The target is the probable transcription termination protein NusA from the Asgard group.

Target sequence: MGDNKMPAVKLSQTEMQYITIFQGIVNVTINDCIVDDEENKVVFVVSEGQAGLAIGKRGININKLKEMIAKDVEIIEHSSDPAKFIRNCFLPIIIKNITFVDRSSGKAATVEVDNKDKGRAIGRNGKNINKVKNLVLRQFDILDVMIKQ

Starting minibinder: NEEKEFKELAKKLISIMKEEGYEYEPDKKDDTSESYEIIIKNFSKRLIEFLEKRGIPKKERRRLKRLYKKADGNIEASKKFVRLLIKVYERQ

Structure prediction before any mutation:
């Protein structure tokens, strides 16, 4: 009761507009929204158990949203468990193991993936791992996310 | 006036939501009636969801959800609804 709250999620007017549009299509709880102008994409973090509803049958909801905002859309399912949330962020890449390390500045996560998946997990110029770091920092007090070598 | 109270209610919701972990970073361009409508719609839905998790009475939950739907696109209904929503929150 009351004290299980995550670190603050900062929302701009643009992000709130996208959330409002999505919620006009389907009744889902959206925990976070990040705009990636470079990739012309919006990432939505939806409440645990609601990813299927957000996407809709044969993608009807997510496709309607893509059309309305003229951007690509990614759906990530929230979890109050940091390890599970990190796993959700990397889907469809399967995470073999996650280790949390306490640093002087805060907690960091080390993520193990199959060698064949390391490139995708990091992404071009670190784009994917930086997206995951940003999402995780907004939801939890975890300052870094690293791929284990 | 009508716009002034609407703005003050939106600011109250922003303050409440900041305490609950959702910060809003306004832009100077965001001081319009349309901007406050978006804030009120988004943050009042979030506050209802928060109150549901706290276990408010089923009758009150239904009332808030009904009023939220009726308020869409109606400034006077929105003001009445947000005033009630804040009172319910403050009683918790």
């Amino acid at each position: 009761m009351g004290d299980n709250k995550m670190p603050a999620v900062k929302l701009s007017q643009t992000e709130m507009q996208y959330i409002t549009i999505f919620q006009g299509i389907v009744n889902v709880t959206i925990n976070d929204c990040i705009v990636d102008d470079e990739e012309n994409k919006v990432v939505f973090v939806v409440s645990e158990g609601q990813a299927g509803l957000a996407i809709g049958k044969r993608g009807i909801n997510i496709n309607k949203l893509k059309e309305m905002i003229a951007k690509d859309v990614e759906i990530i399912e929230h979890s109050s468990d940091p390890a599970k949330f990190i796993r959700n962020c990397f889907l469809p890449i399967i995470i073999k193991n996650i280790t949390f390390v306490d640093r002087s500045s805060g907690k960091a996560a080390t993520v193990e993936v199959d060698n064949k998946d390391k490139g995708r997990a990091i992404g071009r110029n670190g784009k994917n791992i930086n997206k995951v770091k940003n999402l995780v920092l907004r939801q939890f007090d975890i300052l870094d996310v690293m791929i284990k070598q | 006036n009508e716009e002034k109270e609407f703005k003050e209610l939106a600011k109250k919701l922003i303050s409440i939501m900041k305490e609950e972990g959702y910060e809003y970073e306004p832009d100077k361009k965001d001081d319009t009636s349309e901007s406050y409508e978006i804030i009120i719609k988004n943050f009042s839905k979030r506050l209802i969801e928060f109150l549901e998790k706290r276990g408010i009475p089923k009758k009150e939950r239904r009332r808030l959800k009904r009023l939220y739907k009726k308020a869409d696109g109606n400034i006077e209904a929105s003001k009445k609804f947000v005033r009630l929503l804040i009172k319910v929150y403050e009683r918790q």

All structures and binding changes here are computed predictions, not measurements.

## Mutant 1

Q: Is binding gained or reduced with S35->D and N42->S in the binder's second helix?

A: Gained, in the prediction. Binder S35 only grazes target Q13, whereas D35 packs against it and accepts a hydrogen bond. The smaller S42 keeps the contact with target M16. Either swap could be responsible, and both enter the baseline, the best design so far.

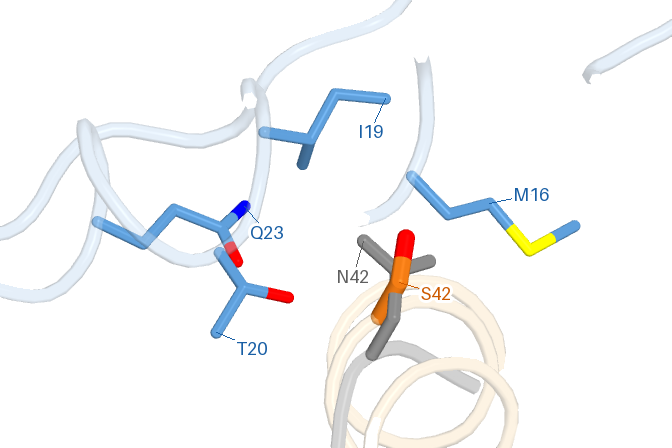
N42->S near target M16, I19 and T20, with the old side chain gray, the new one orange and target residues blue. Throughout, dashed lines are the polar contacts of just the one model drawn; some don't hold up in repeat predictions, and the text doesn't count them.

## Mutant 2

Q: Would Y22->F with R46->E be considered affinity-maturing?

A: No, predicted affinity erodes sharply, and no reliable complex emerges. In the baseline, binder strand residue Y22 rests on target V9 and N31 and hydrogen-bonds to the N31 backbone, while helical R46 brushes target T29 and N31. Removing the hydroxyl, reversing the charge or both may be to blame.

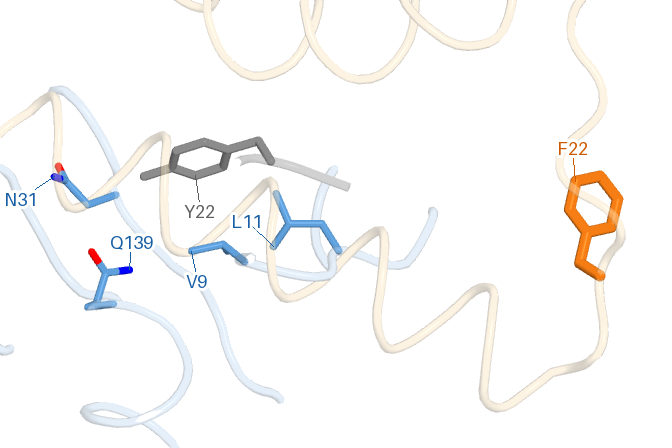
Y22->F, overlaid on the baseline pose, near target V9 and N31.

## Mutant 3

Q: In your view, are I38->T, K41->Q and S42->A together a gain or a loss?

A: Seemingly a gain, as modelled. Along the binder's second helix, T38 keeps target M16 and Q17 and adds a backbone hydrogen bond to target T20, which Q41 still touches. A42 contacts target I19 as well as M16, suggesting that a methyl suits this greasy patch. Binder D35 loses its hydrogen bond, but the trio carries forward.

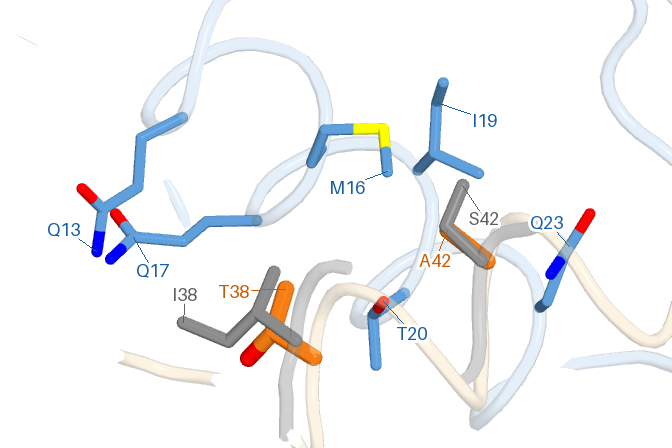
I38->T and S42->A near target M16, Q17, I19 and T20.

## Mutant 4

Q: Suppose we order E25->Q with A42->D. Does it bind better or worse than the baseline?

A: Far worse, by prediction, with no dependable pose. Binder loop residue E25 normally lies against target K10 and pairs backbones with target L11. Glutamine removes a negative charge beside that lysine, while aspartate puts one against nonpolar target M16 and I19. Either could hurt.

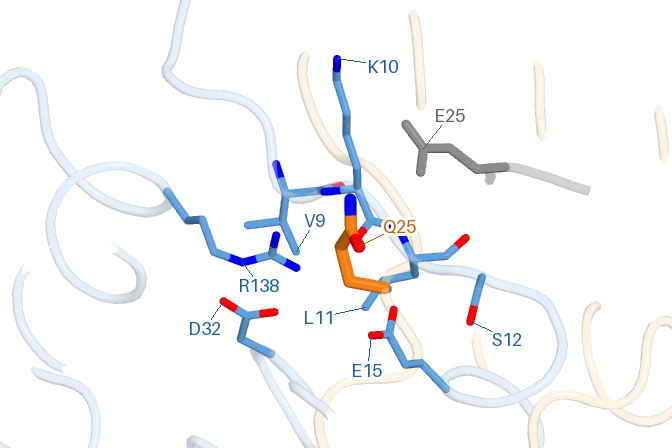
E25->Q, overlaid on the baseline pose, near target K10 and L11.

## Mutant 5

Q: Is binding gained or reduced with D35->L, T38->R, F43->M and K45->Q?

A: Greatly reduced, as computed, and the binder's placement becomes uncertain. In the baseline's second helix, T38 and F43 press on target M16, K45 hydrogen-bonds to target N27, and D35 skims target Q13. A bulky arginine might crowd this face, but the four effects cannot be separated.

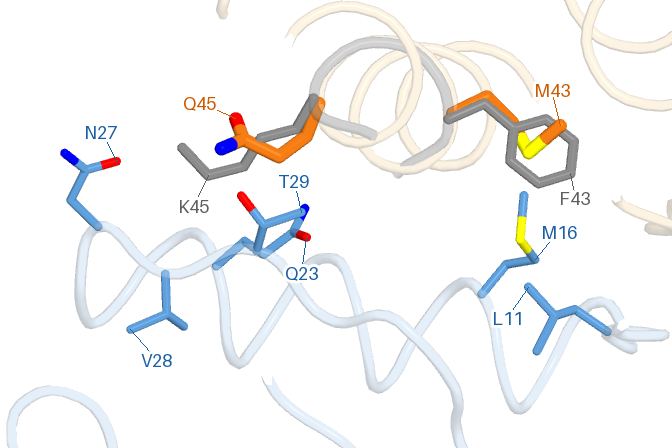
K45->Q and F43->M, overlaid on the baseline pose, near target M16, Q23 and N27.

## Mutant 6

Q: Would E49->H with R54->K mature affinity?

A: Yes, predicted affinity rises, and both second-helix swaps are kept. H49 stays against target T29 but gives up glutamate's hydrogen bond to target S47. Position 54 has no lasting target contact either way. Binder D35 settles against target Q13, though the contacts do not clearly explain the gain.

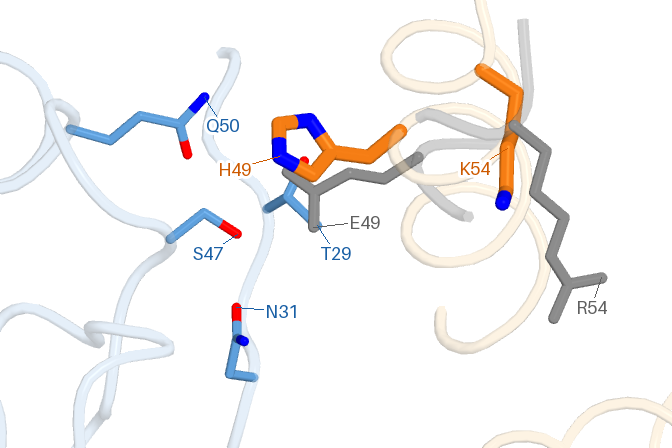
E49->H and R54->K with target T29, N31 and S47.

## Mutant 7

Q: Would you call A42->E a gain or a loss for binding?

A: Seemingly a heavy loss, with no trustworthy complex predicted. The binder's alanine fits against target M16 and I19, where glutamate is probably too long and too costly to strip of water. This suggests that the earlier aspartate here was also harmful.

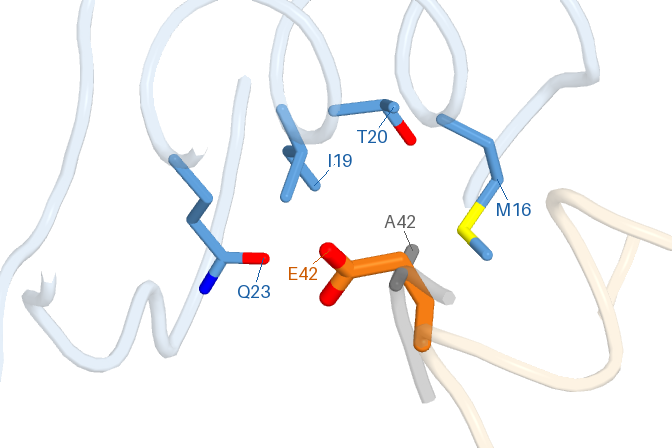
A42->E near target M16, I19, T20 and Q23.

## Mutant 8

Q: Would a binder ordered with Y22->K bind better or worse than the baseline?

A: Much worse; predicted binding drops and the pose is unresolved. The binder's tyrosine spreads its ring over target V9 and N31. Flexible, charged lysine presumably cannot replace that flat surface.

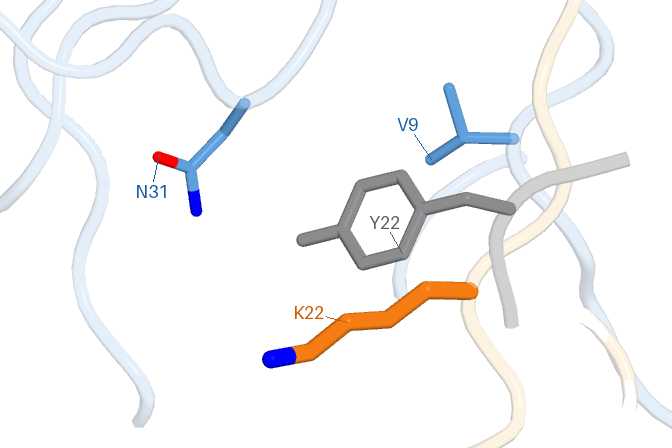
Y22->K, overlaid on the baseline pose, near target V9 and N31.

## Mutant 9

Q: Is binding gained or reduced with R46->T?

A: Reduced, according to the prediction. Binder R46 lies on target T29 and hydrogen-bonds to target S47, whereas threonine bonds to the backbone of target I30. Despite new contacts elsewhere, binder T38 and Q41 lose their links to target T20, and A42 leaves target M16. The shorter side chain may shift how the helix sits.

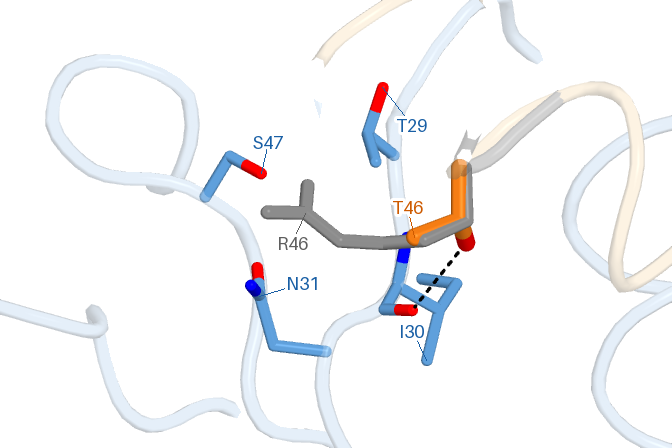
R46->T near target T29, I30 and S47.

## Mutant 10

Q: Would I39->A with K45->P count as affinity-maturing?

A: No, computed affinity erodes severely. Binder I39 packs against target M16, which alanine scarcely reaches. P45 retains target Q23 but loses lysine's hydrogen bond to target N27. Proline also lacks a backbone NH and may distort the second helix, although neither swap is tested alone.

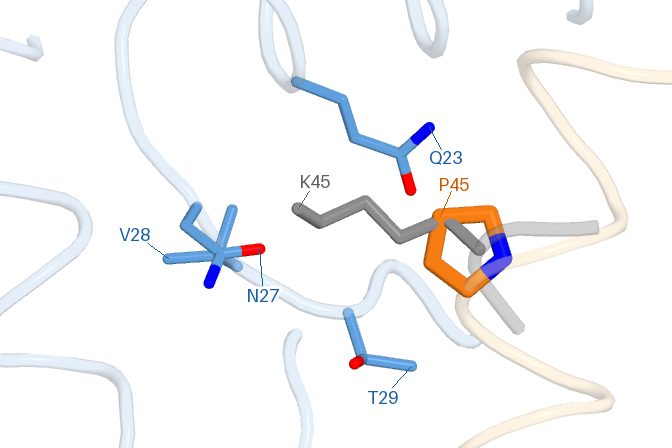
K45->P near target Q23 and N27.

## Mutant 11

Q: Is T38->L with A42->S a gain or a loss, do you think?

A: Seemingly a large loss in predicted binding. Binder L38 touches target M16, Q17 and T20, but the backbone hydrogen bond to T20 disappears. S42 keeps target M16 and loses I19. Both changes resemble a reversal of mutant 3, hinting that this helix prefers a compact residue at 38 paired with alanine at 42.

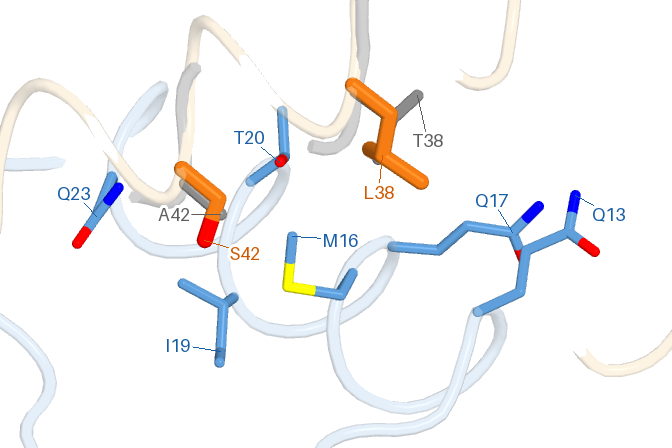
T38->L and A42->S near target M16, Q17, I19 and T20.

## Mutant 12

Q: Before we order D31->L, does it bind better or worse than the baseline?

A: Better; predicted binding improves, and L31 joins the baseline. This binder loop position only brushes target Q13 with either side chain. Nearby, binder D35 gains a backbone hydrogen bond to Q13, so the benefit may be indirect.

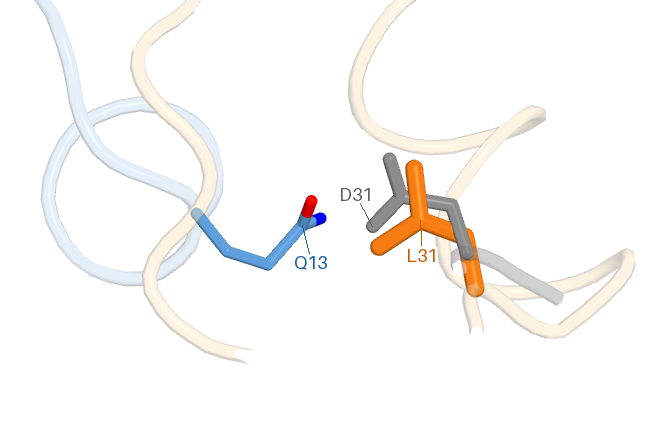
D31->L near target Q13.

## Mutant 13

Q: Is binding gained or reduced with M17->R, E25->K, L31->R and I39->Q?

A: Sharply reduced in the prediction, leaving no credible pose. Binder M17, in the first helix, and L31 ordinarily just graze target M1 and Q13, respectively. Likelier culprits are K25, which could repel target K10, and Q39, which brings a polar amide to target M16, but neither is isolated.

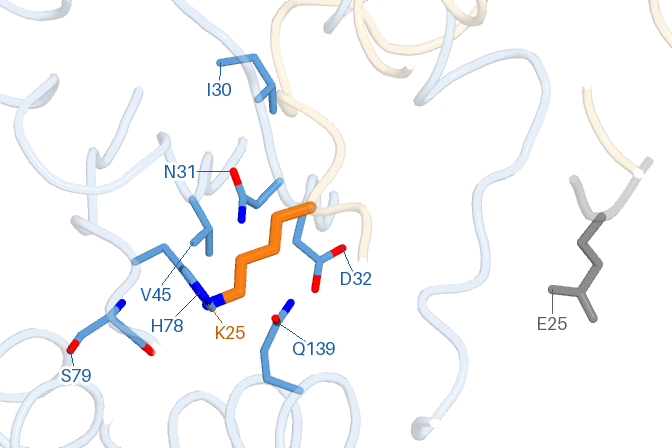
E25->K, overlaid on the baseline pose, with target I30, N31 and D32.

## Mutant 14

Q: Would E20->D, D35->I and F43->I together mature affinity?

A: No, expected affinity falls steeply, and the binder has no convincing placement. In the baseline's helices, E20 touches target M1, D35 engages target Q13, and F43 meets target M16. Shorter reach, lost polarity or the missing aromatic ring could each contribute.

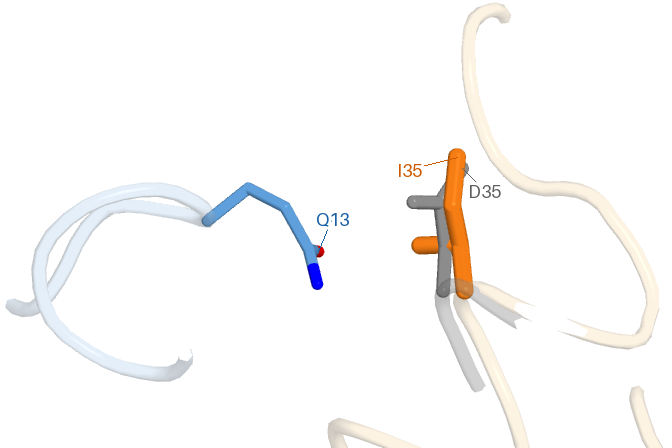
D35->I, overlaid on the baseline pose, near target Q13.

## Mutant 15

Q: Would you judge D27->E a gain or a loss?

A: Seemingly neither; the prediction is a wash, so the baseline stands. Both versions of this binder loop residue rest on target S12. Aspartate hydrogen-bonds to the backbone of target Q13 and the longer glutamate to S12, apparently an even trade.

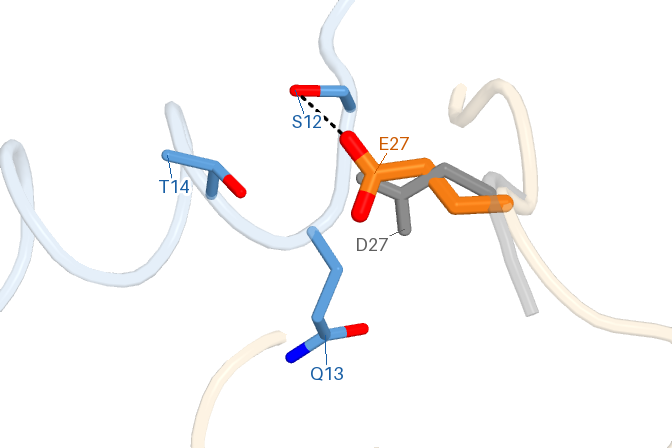
D27->E near target S12, Q13 and T14.

## Mutant 16

Q: If we order G21->W, E23->F and R46->F together, is binding better or worse?

A: Far worse, as modelled, with no reliable arrangement. Binder G21 and E23 normally pair backbones with the target strand at V9, and E23 also at L11. Large rings might disturb that pairing, especially in place of flexible glycine. F46 also removes the arginine resting on target M1 and T29.

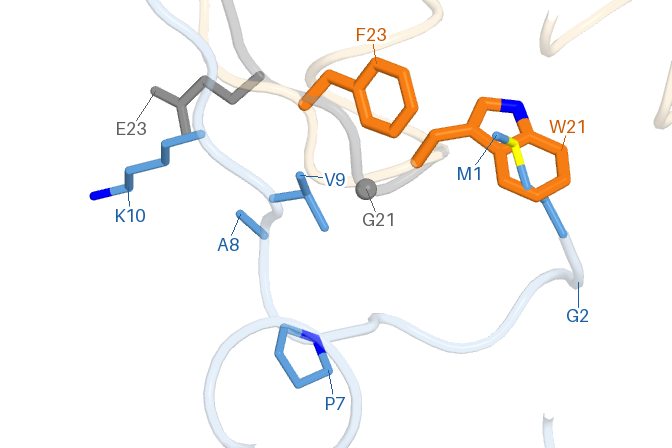
E23->F and G21->W, overlaid on the baseline pose, near target A8, V9 and K10.

## Mutant 17

Q: Is the combination E20->V, E23->Y and Y24->D affinity-maturing?

A: No, predicted affinity erodes badly and the pose becomes uncertain. Binder strand residue Y24 covers target S12, Q13 and M16 and hydrogen-bonds to Q13, a span that aspartate is unlikely to match. Replacing binder E20 beside target M1 and E23 beside target K10 may add to the damage.

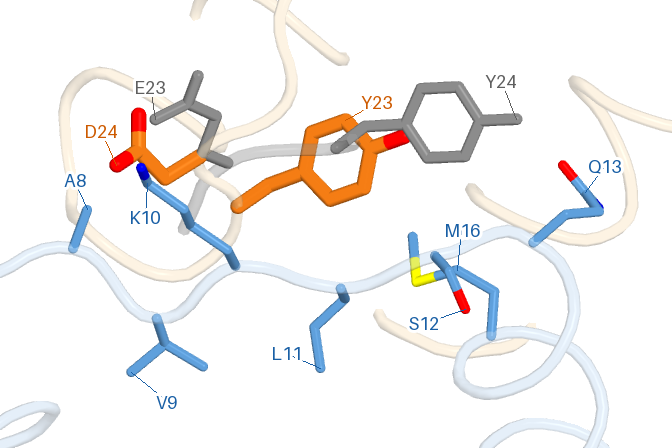
Y24->D and E23->Y, overlaid on the baseline pose, near target K10, Q13 and M16.

## Mutant 18

Q: Is binding gained or reduced with D27->E, I39->V, S44->G and E90->N?

A: Gained, by prediction, and all four are kept. Binder E27 now hydrogen-bonds to target S12 and T14 and to the backbones of Q13 and T14, extending aspartate's lone link to Q13. V39 still meets target M16, although A42 loses that contact. Helical positions 44 and 90 make no persistent target contact before or after. The glutamate's network looks helpful, but that swap alone was neutral, so its companions probably matter.

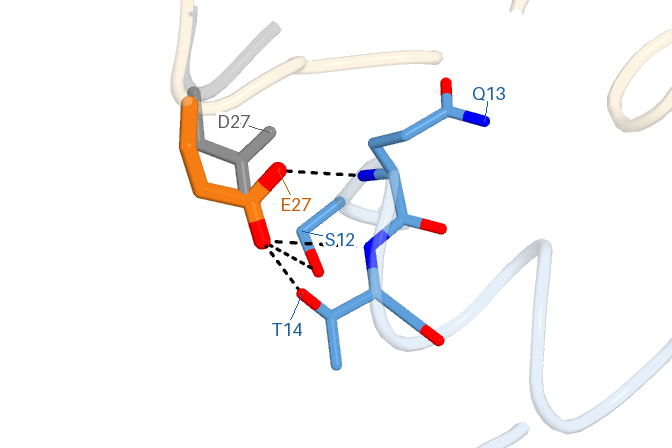
D27->E near target S12, Q13 and T14.

## The resulting design

Mutant 18 is the best overall, with predicted binding far better than the starting design's.

Final sequence: NEEKEFKELAKKLISIMKEEGYEYEPEKKDLTSEDYETVIQAFGKRLIHFLEKKGIPKKERRRLKRLYKKADGNIEASKKFVRLLIKVYNRQ

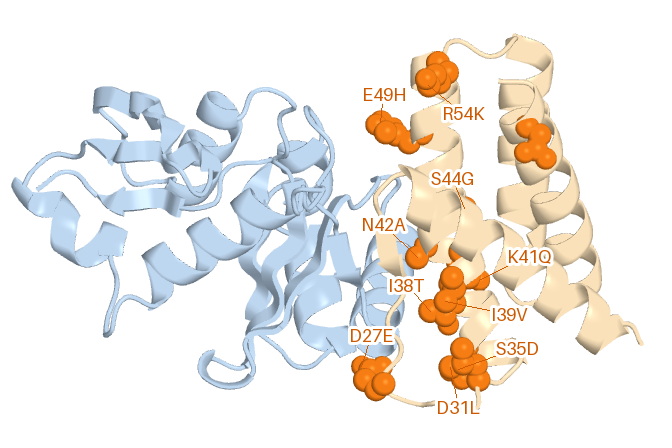
The final complex, with the target pale blue, the binder pale orange and side chains that differ from the start as orange spheres.

## What this target wants

The predictions favor a binder whose G21, E23 and E25 pair backbones with target V9 and L11. Within that stretch, they favor tyrosine at 22 over target V9 and, less certainly, tyrosine at 24 over target Q13 and M16, with acidic side chains beside target K10. In the following loop, leucine is preferred at 31, and glutamate at 27 can bond to target S12 through T14, though it brings no gain alone.

On the binder's second helix, the favored pattern is nonpolar V39, A42 and F43 against target M16 and I19. Polar residues surround them: D35 at target Q13, T38 and Q41 at target T20, K45 at target N27, and H49 at target T29. Arginine is preferred to threonine at 46.

The clearest things to avoid are an acidic side chain at binder position 42 and lysine in place of Y22. Combined swaps also caution against proline at 45, larger residues at 38 and bulky rings at 21 and 23.